# Nanobody variants against a NIPSNAP family protein

Target, a NIPSNAP family protein from Chloroflexota: MIYEMRTYETMPGKLQKLNDRFEHVTLGYFDKYNIRTVGFWTEDVGTNNRLVYLLEFDNLAQRDEAWAKFRADEDRIKAFDESEKDGPLVAKIYNTILKPTSYSQLK

Starting nanobody, numbered sequentially along its chain: EVQLVESGGGVVQPGRSLRLSCAASGFSISYFSMHWVRQAPGKGLEWIGNIKLDGSTNYNPSLKSLVTISRDDSTNTLYLQMNSLRAEDTAIYYCARILSAARDGLKPNPGNYWGKGTLVTVSS

All structures and binding changes here are computed predictions, and none has been checked by experiment.

## 1. Variant S100→Y

Problem: The starting nanobody is the first template. Its S100, in CDR3, makes backbone and side-chain hydrogen bonds to target D31. Give a verdict on S100→Y: is predicted binding tighter, looser or the same?

Solution: Much tighter, and this variant becomes the template. Y100 keeps the backbone bond, lies against target D31, I35 and R36, and hydrogen-bonds to the I35 backbone. Binder R103 also meets target R36, despite their like charges. The ring probably covers surface that serine cannot reach.

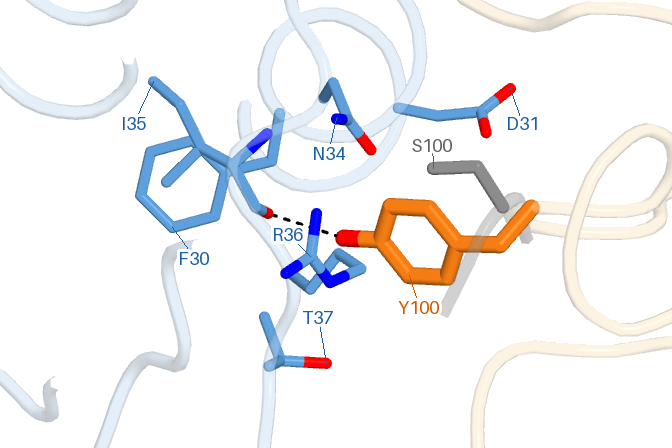
S100→Y, with the old side chain gray, the new one orange, and target residues including D31, I35 and R36 blue. The close-ups each come from a single predicted structure, whose polar contacts are dashed; only those that persist from model to model count as bonds in the text.

## 2. Variant Y100→S/G105→F

Problem: In CDR3, Y100 touches target D31, I35 and R36, while G105 has no lasting contact. True or false: Y100→S/G105→F would boost predicted affinity.

Solution: False; predicted affinity falls sharply. Serine bonds to target D31 and T37 and touches R36, but loses I35. F105 finds no stable contact. Given variant 1, removing tyrosine is the likely cause.

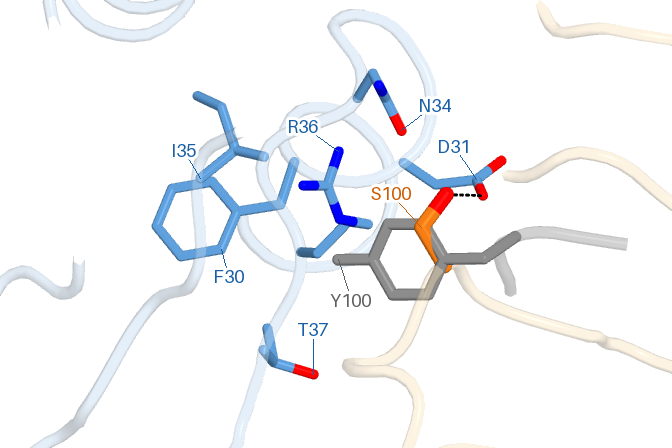
Y100→S beside target D31, I35, R36 and T37.

## 3. Variant Y31→H

Problem: Y31, in CDR1, rests against target V25, Y29 and A79. Answer up, down or flat: how does Y31→H affect modelled binding?

Solution: Far down. Histidine retains V25 and Y29, hydrogen-bonding to the latter, but loses A79. The pose shifts: binder R103 gains a salt bridge to target E56, while binder Y100 loses target I35 and its packing against D31. The smaller, more polar ring may seat the nanobody less well.

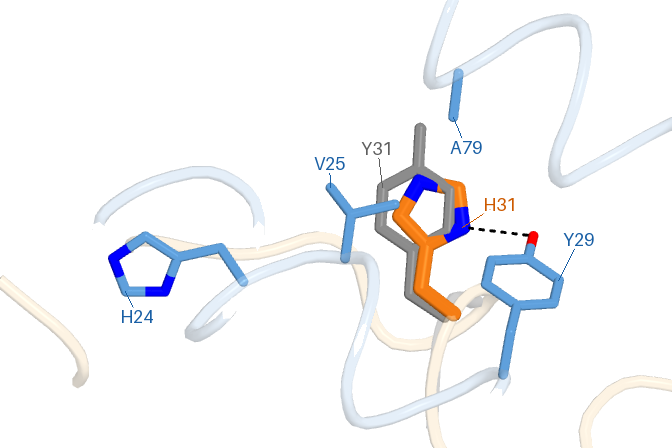
Y31→H beside target V25, Y29 and A79.

## 4. Variant Y100→T

Problem: Binder Y100 spans target D31, I35 and R36. Is binding expected to be tighter, looser or the same with Y100→T?

Solution: Much looser. Threonine hydrogen-bonds to D31 but gives up I35 and R36, and binder R103 also leaves R36. A hydroxyl on a short side chain apparently cannot stand in for tyrosine.

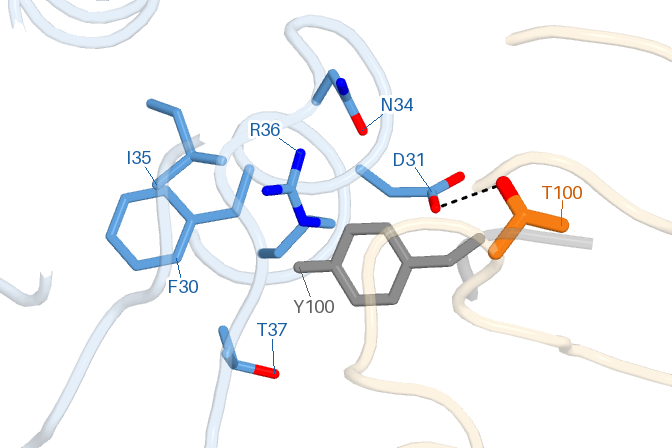
Y100→T beside target D31, I35 and R36.

## 5. Variant I98→Y

Problem: I98, in CDR3, only grazes target D31. True or false: I98→Y would raise computed affinity.

Solution: False; computed affinity drops steeply. No reliable pose emerges, so contacts cannot explain the loss. Perhaps the bulky ring disturbs the shape of CDR3.

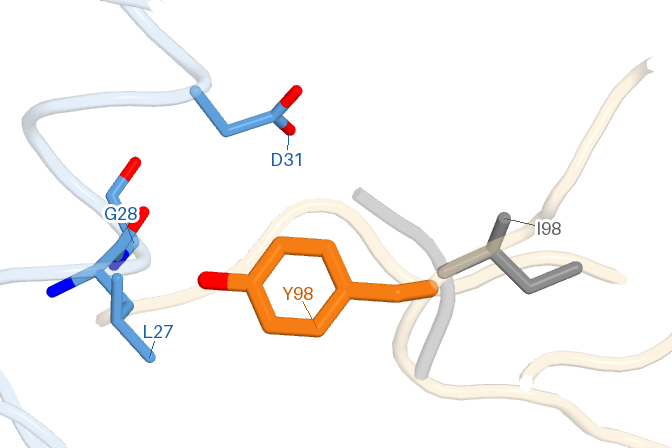
I98→Y laid onto the template's pose, near target L27, G28 and D31.

## 6. Variant Y31→D

Problem: Binder Y31 covers target V25, Y29 and A79. Up, down or flat: where does Y31→D send predicted binding?

Solution: Down, by a wide margin, and the nanobody cannot be placed with confidence. A short, charged side chain probably suits this largely nonpolar patch poorly.

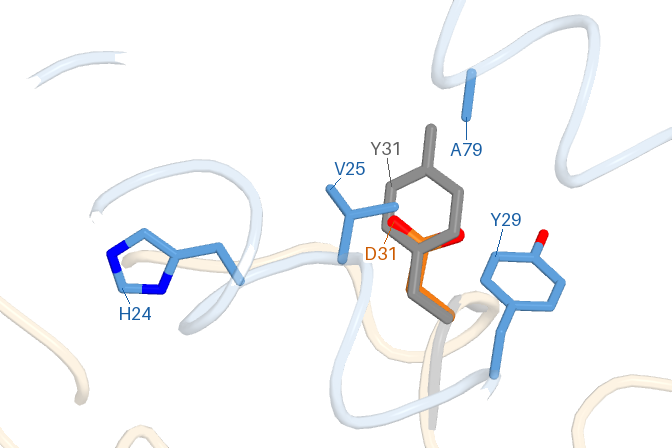
Y31→D laid onto the template's pose, near target V25, Y29 and A79.

## 7. Variant I98→V

Problem: Binder I98 has only marginal contact with target D31. Give a verdict on I98→V: tighter, looser or the same in the prediction?

Solution: Much looser, with no dependable pose to inspect. Valine is just one carbon smaller. Since both larger and smaller replacements fare badly, isoleucine may support the loop through a close fit within the nanobody.

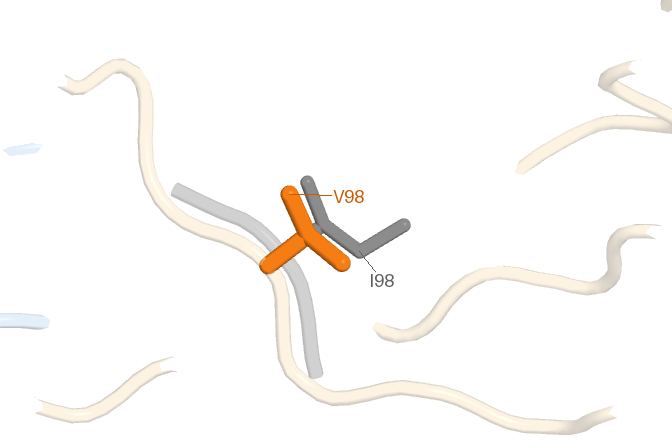
I98→V, with no target residue close enough to draw.

## 8. Variant F32→S

Problem: F32, in CDR1, sits against target H24, L27 and G28. True or false: F32→S would strengthen modelled binding.

Solution: False; modelled binding weakens greatly, and the pose is uncertain. Target G28 has no side chain, so it likely leaves a flat spot on the helix that a ring covers and serine cannot.

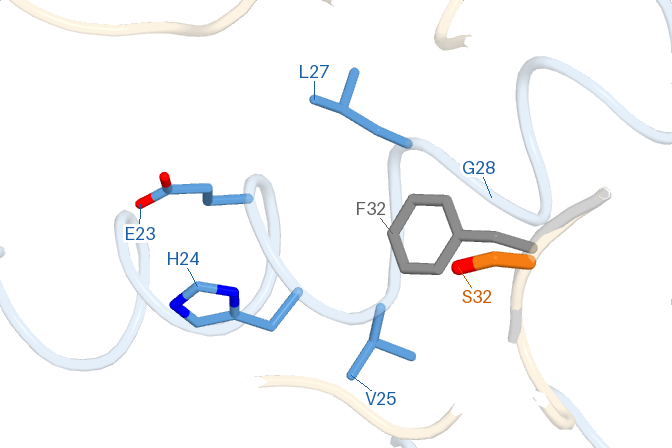
F32→S laid onto the template's pose, near target H24, L27 and G28.

## 9. Variant F32→V

Problem: Binder F32 contacts target H24, L27 and G28. Does predicted binding go up, go down or stay flat with F32→V?

Solution: It goes far down, again without a trustworthy pose. Valine is nonpolar too, which suggests that this position also needs size or flatness.

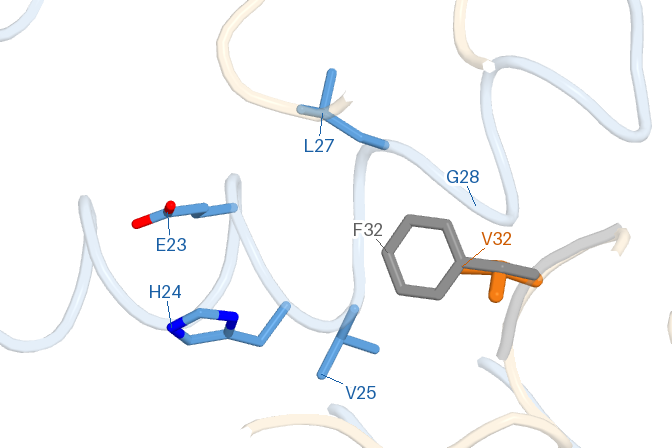
F32→V laid onto the template's pose, near target H24, L27 and G28.

## 10. Variant L53→F

Problem: L53, in CDR2, leans on target Y29 and K32. Is computed binding tighter, looser or the same with L53→F?

Solution: Much looser. Phenylalanine keeps K32 but loses Y29, although binder Y113 gains packing against target E23. The rigid ring may fit this spot poorly.

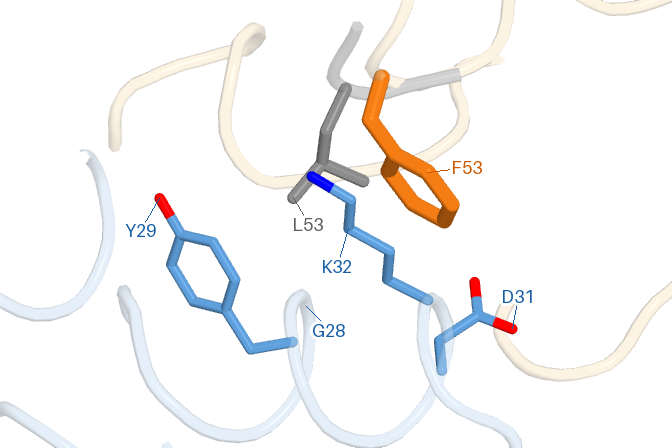
L53→F beside target Y29 and K32.

## 11. Variant N109→T

Problem: N109, in CDR3, makes no persistent contact with the target. True or false: N109→T would boost predicted affinity.

Solution: True, predicted affinity goes up, and T109 joins Y100 in the template. Threonine has no persistent target contact either, so the contacts leave the gain unexplained. An effect on loop shape is possible.

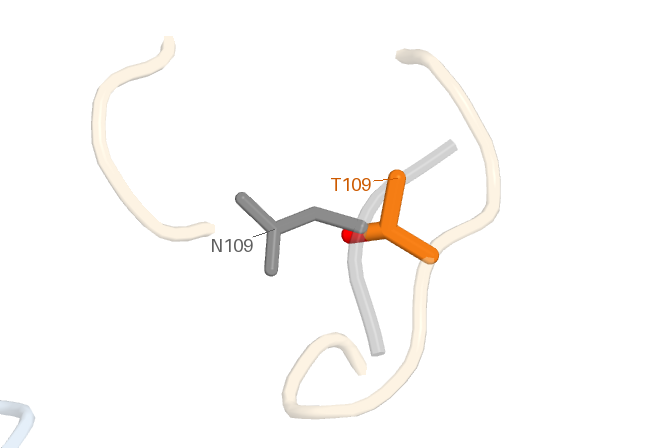
N109→T, with no target residue near enough to show.

## 12. Variant Y100→T on the new template

Problem: Binder Y100 now touches target F30 as well as D31, I35 and R36. Up, down or flat: how does Y100→T affect modelled binding with T109 present?

Solution: Far down. This time threonine holds no stable target contact at all. The repeated loss suggests that tyrosine anchors CDR3 in both templates.

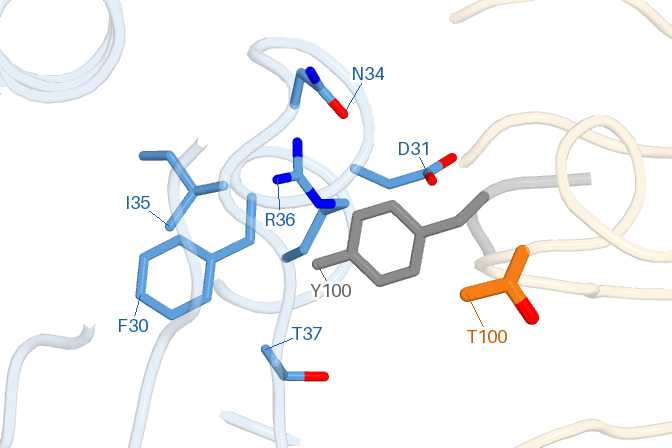
Y100→T beside target F30, D31, I35 and R36.

## 13. Variant L53→I/Y100→P

Problem: Binder L53 meets target Y29 and K32, while binder Y100 meets target F30, D31, I35 and R36. Give a verdict on L53→I/Y100→P: is expected binding tighter, looser or the same?

Solution: Much looser, and no pose is convincing. Proline lacks both an aromatic ring and a backbone NH, making it the likelier cause, but neither replacement is tested alone.

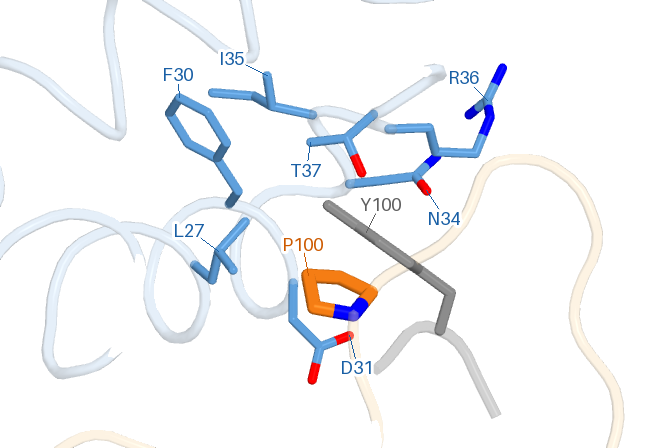
Y100→P laid onto the template's pose, near target F30, D31, I35 and R36.

## 14. Variant G26→S/L53→Q

Problem: G26, in CDR1, just brushes target H24, and binder L53 rests on target Y29 and K32. True or false: G26→S/L53→Q would improve computed affinity.

Solution: True, computed affinity rises, and both replacements enter the template. S26 makes a backbone hydrogen bond to target H24. Q53 gives up Y29 but keeps K32 and hydrogen-bonds to the backbone of target G28. Either bond could help, and the credit cannot be divided.

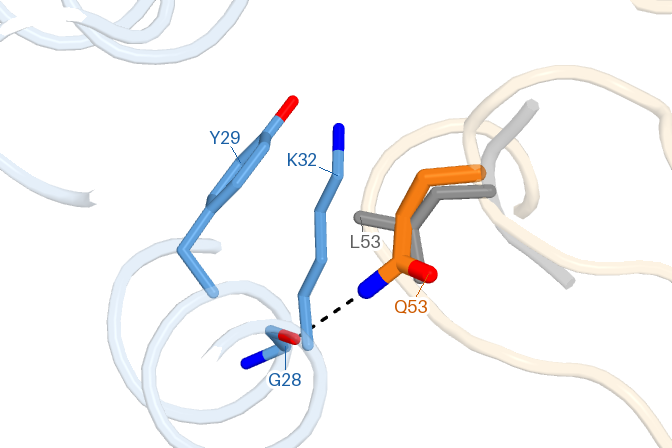
L53→Q beside target G28, Y29 and K32.

## 15. Variant Y100→V

Problem: Binder Y100 lies across target F30, D31, I35 and R36. Answer up, down or flat: what does Y100→V do to predicted binding?

Solution: Down, steeply. Valine keeps only the backbone bond to D31, and binder R103 loses target R36. A small nonpolar side chain seems to lack the necessary reach, as the small polar ones do.

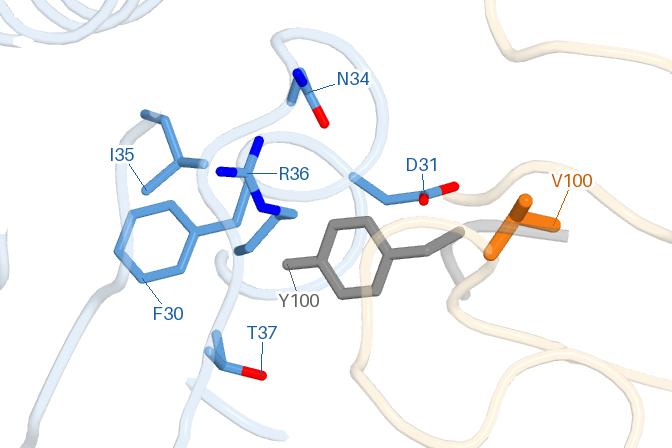
Y100→V beside target F30, D31, I35 and R36.

## 16. Variant S30→K/Q53→N

Problem: S30, in CDR1, skims target Y29, while binder Q53 bonds to target G28 and touches K32. Is modelled binding tighter, looser or the same with S30→K/Q53→N?

Solution: Looser. K30 makes no lasting target contact, and N53 keeps K32 but loses the G28 bond. Asparagine may be one carbon too short, though the lysine could also contribute.

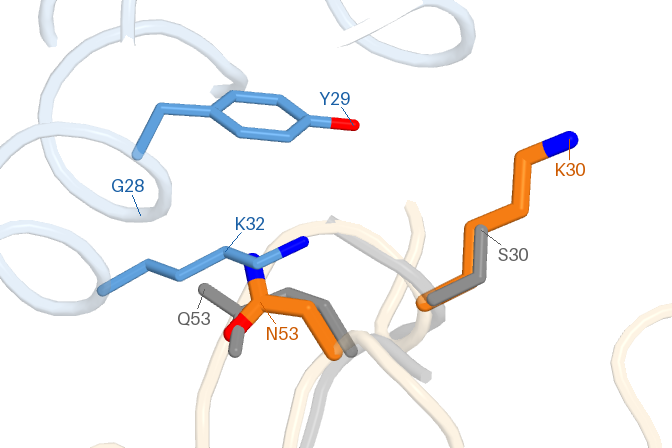
S30→K/Q53→N beside target G28, Y29 and K32.

## What this target wants from a binder

The best design carries G26→S/L53→Q/S100→Y/N109→T and is predicted to bind far better than the start.

Its sequence: EVQLVESGGGVVQPGRSLRLSCAASSFSISYFSMHWVRQAPGKGLEWIGNIKQDGSTNYNPSLKSLVTISRDDSTNTLYLQMNSLRAEDTAIYYCARILYAARDGLKPTPGNYWGKGTLVTVSS

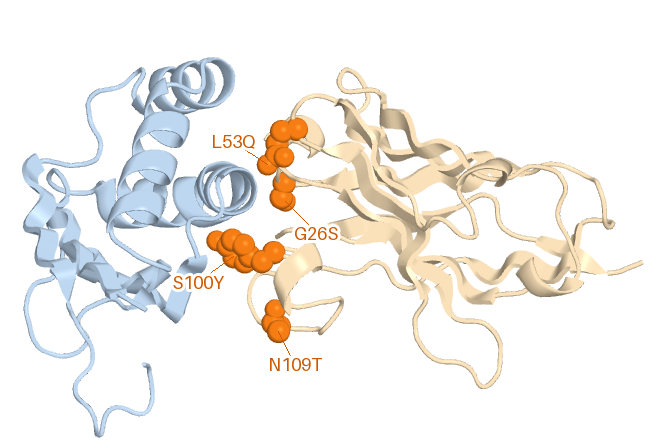
The final complex, with the target pale blue, the binder pale orange, and side chains that differ from the start as orange spheres.

The predictions favor three aromatic binder residues on this mostly helical site. Y100 covers target F30, D31, I35 and R36 and bonds to the I35 backbone. Y31 covers target V25, Y29 and A79, while F32 lies over target H24, V25, L27 and G28.

Around these rings, the favored design has glutamine at 53, long enough to reach the backbone of target G28, together with serine at 26 beside target H24. Binder R97 and Y113 bond to target E23, and binder R103 pairs with target E56, although no variant tests these three. The predictions also prefer isoleucine at 98 and threonine at 109, despite their having little or no target contact.

They disfavor smaller side chains at binder positions 31, 32 and 100, whether polar, charged or nonpolar, as well as phenylalanine at 53 and tyrosine or valine at 98.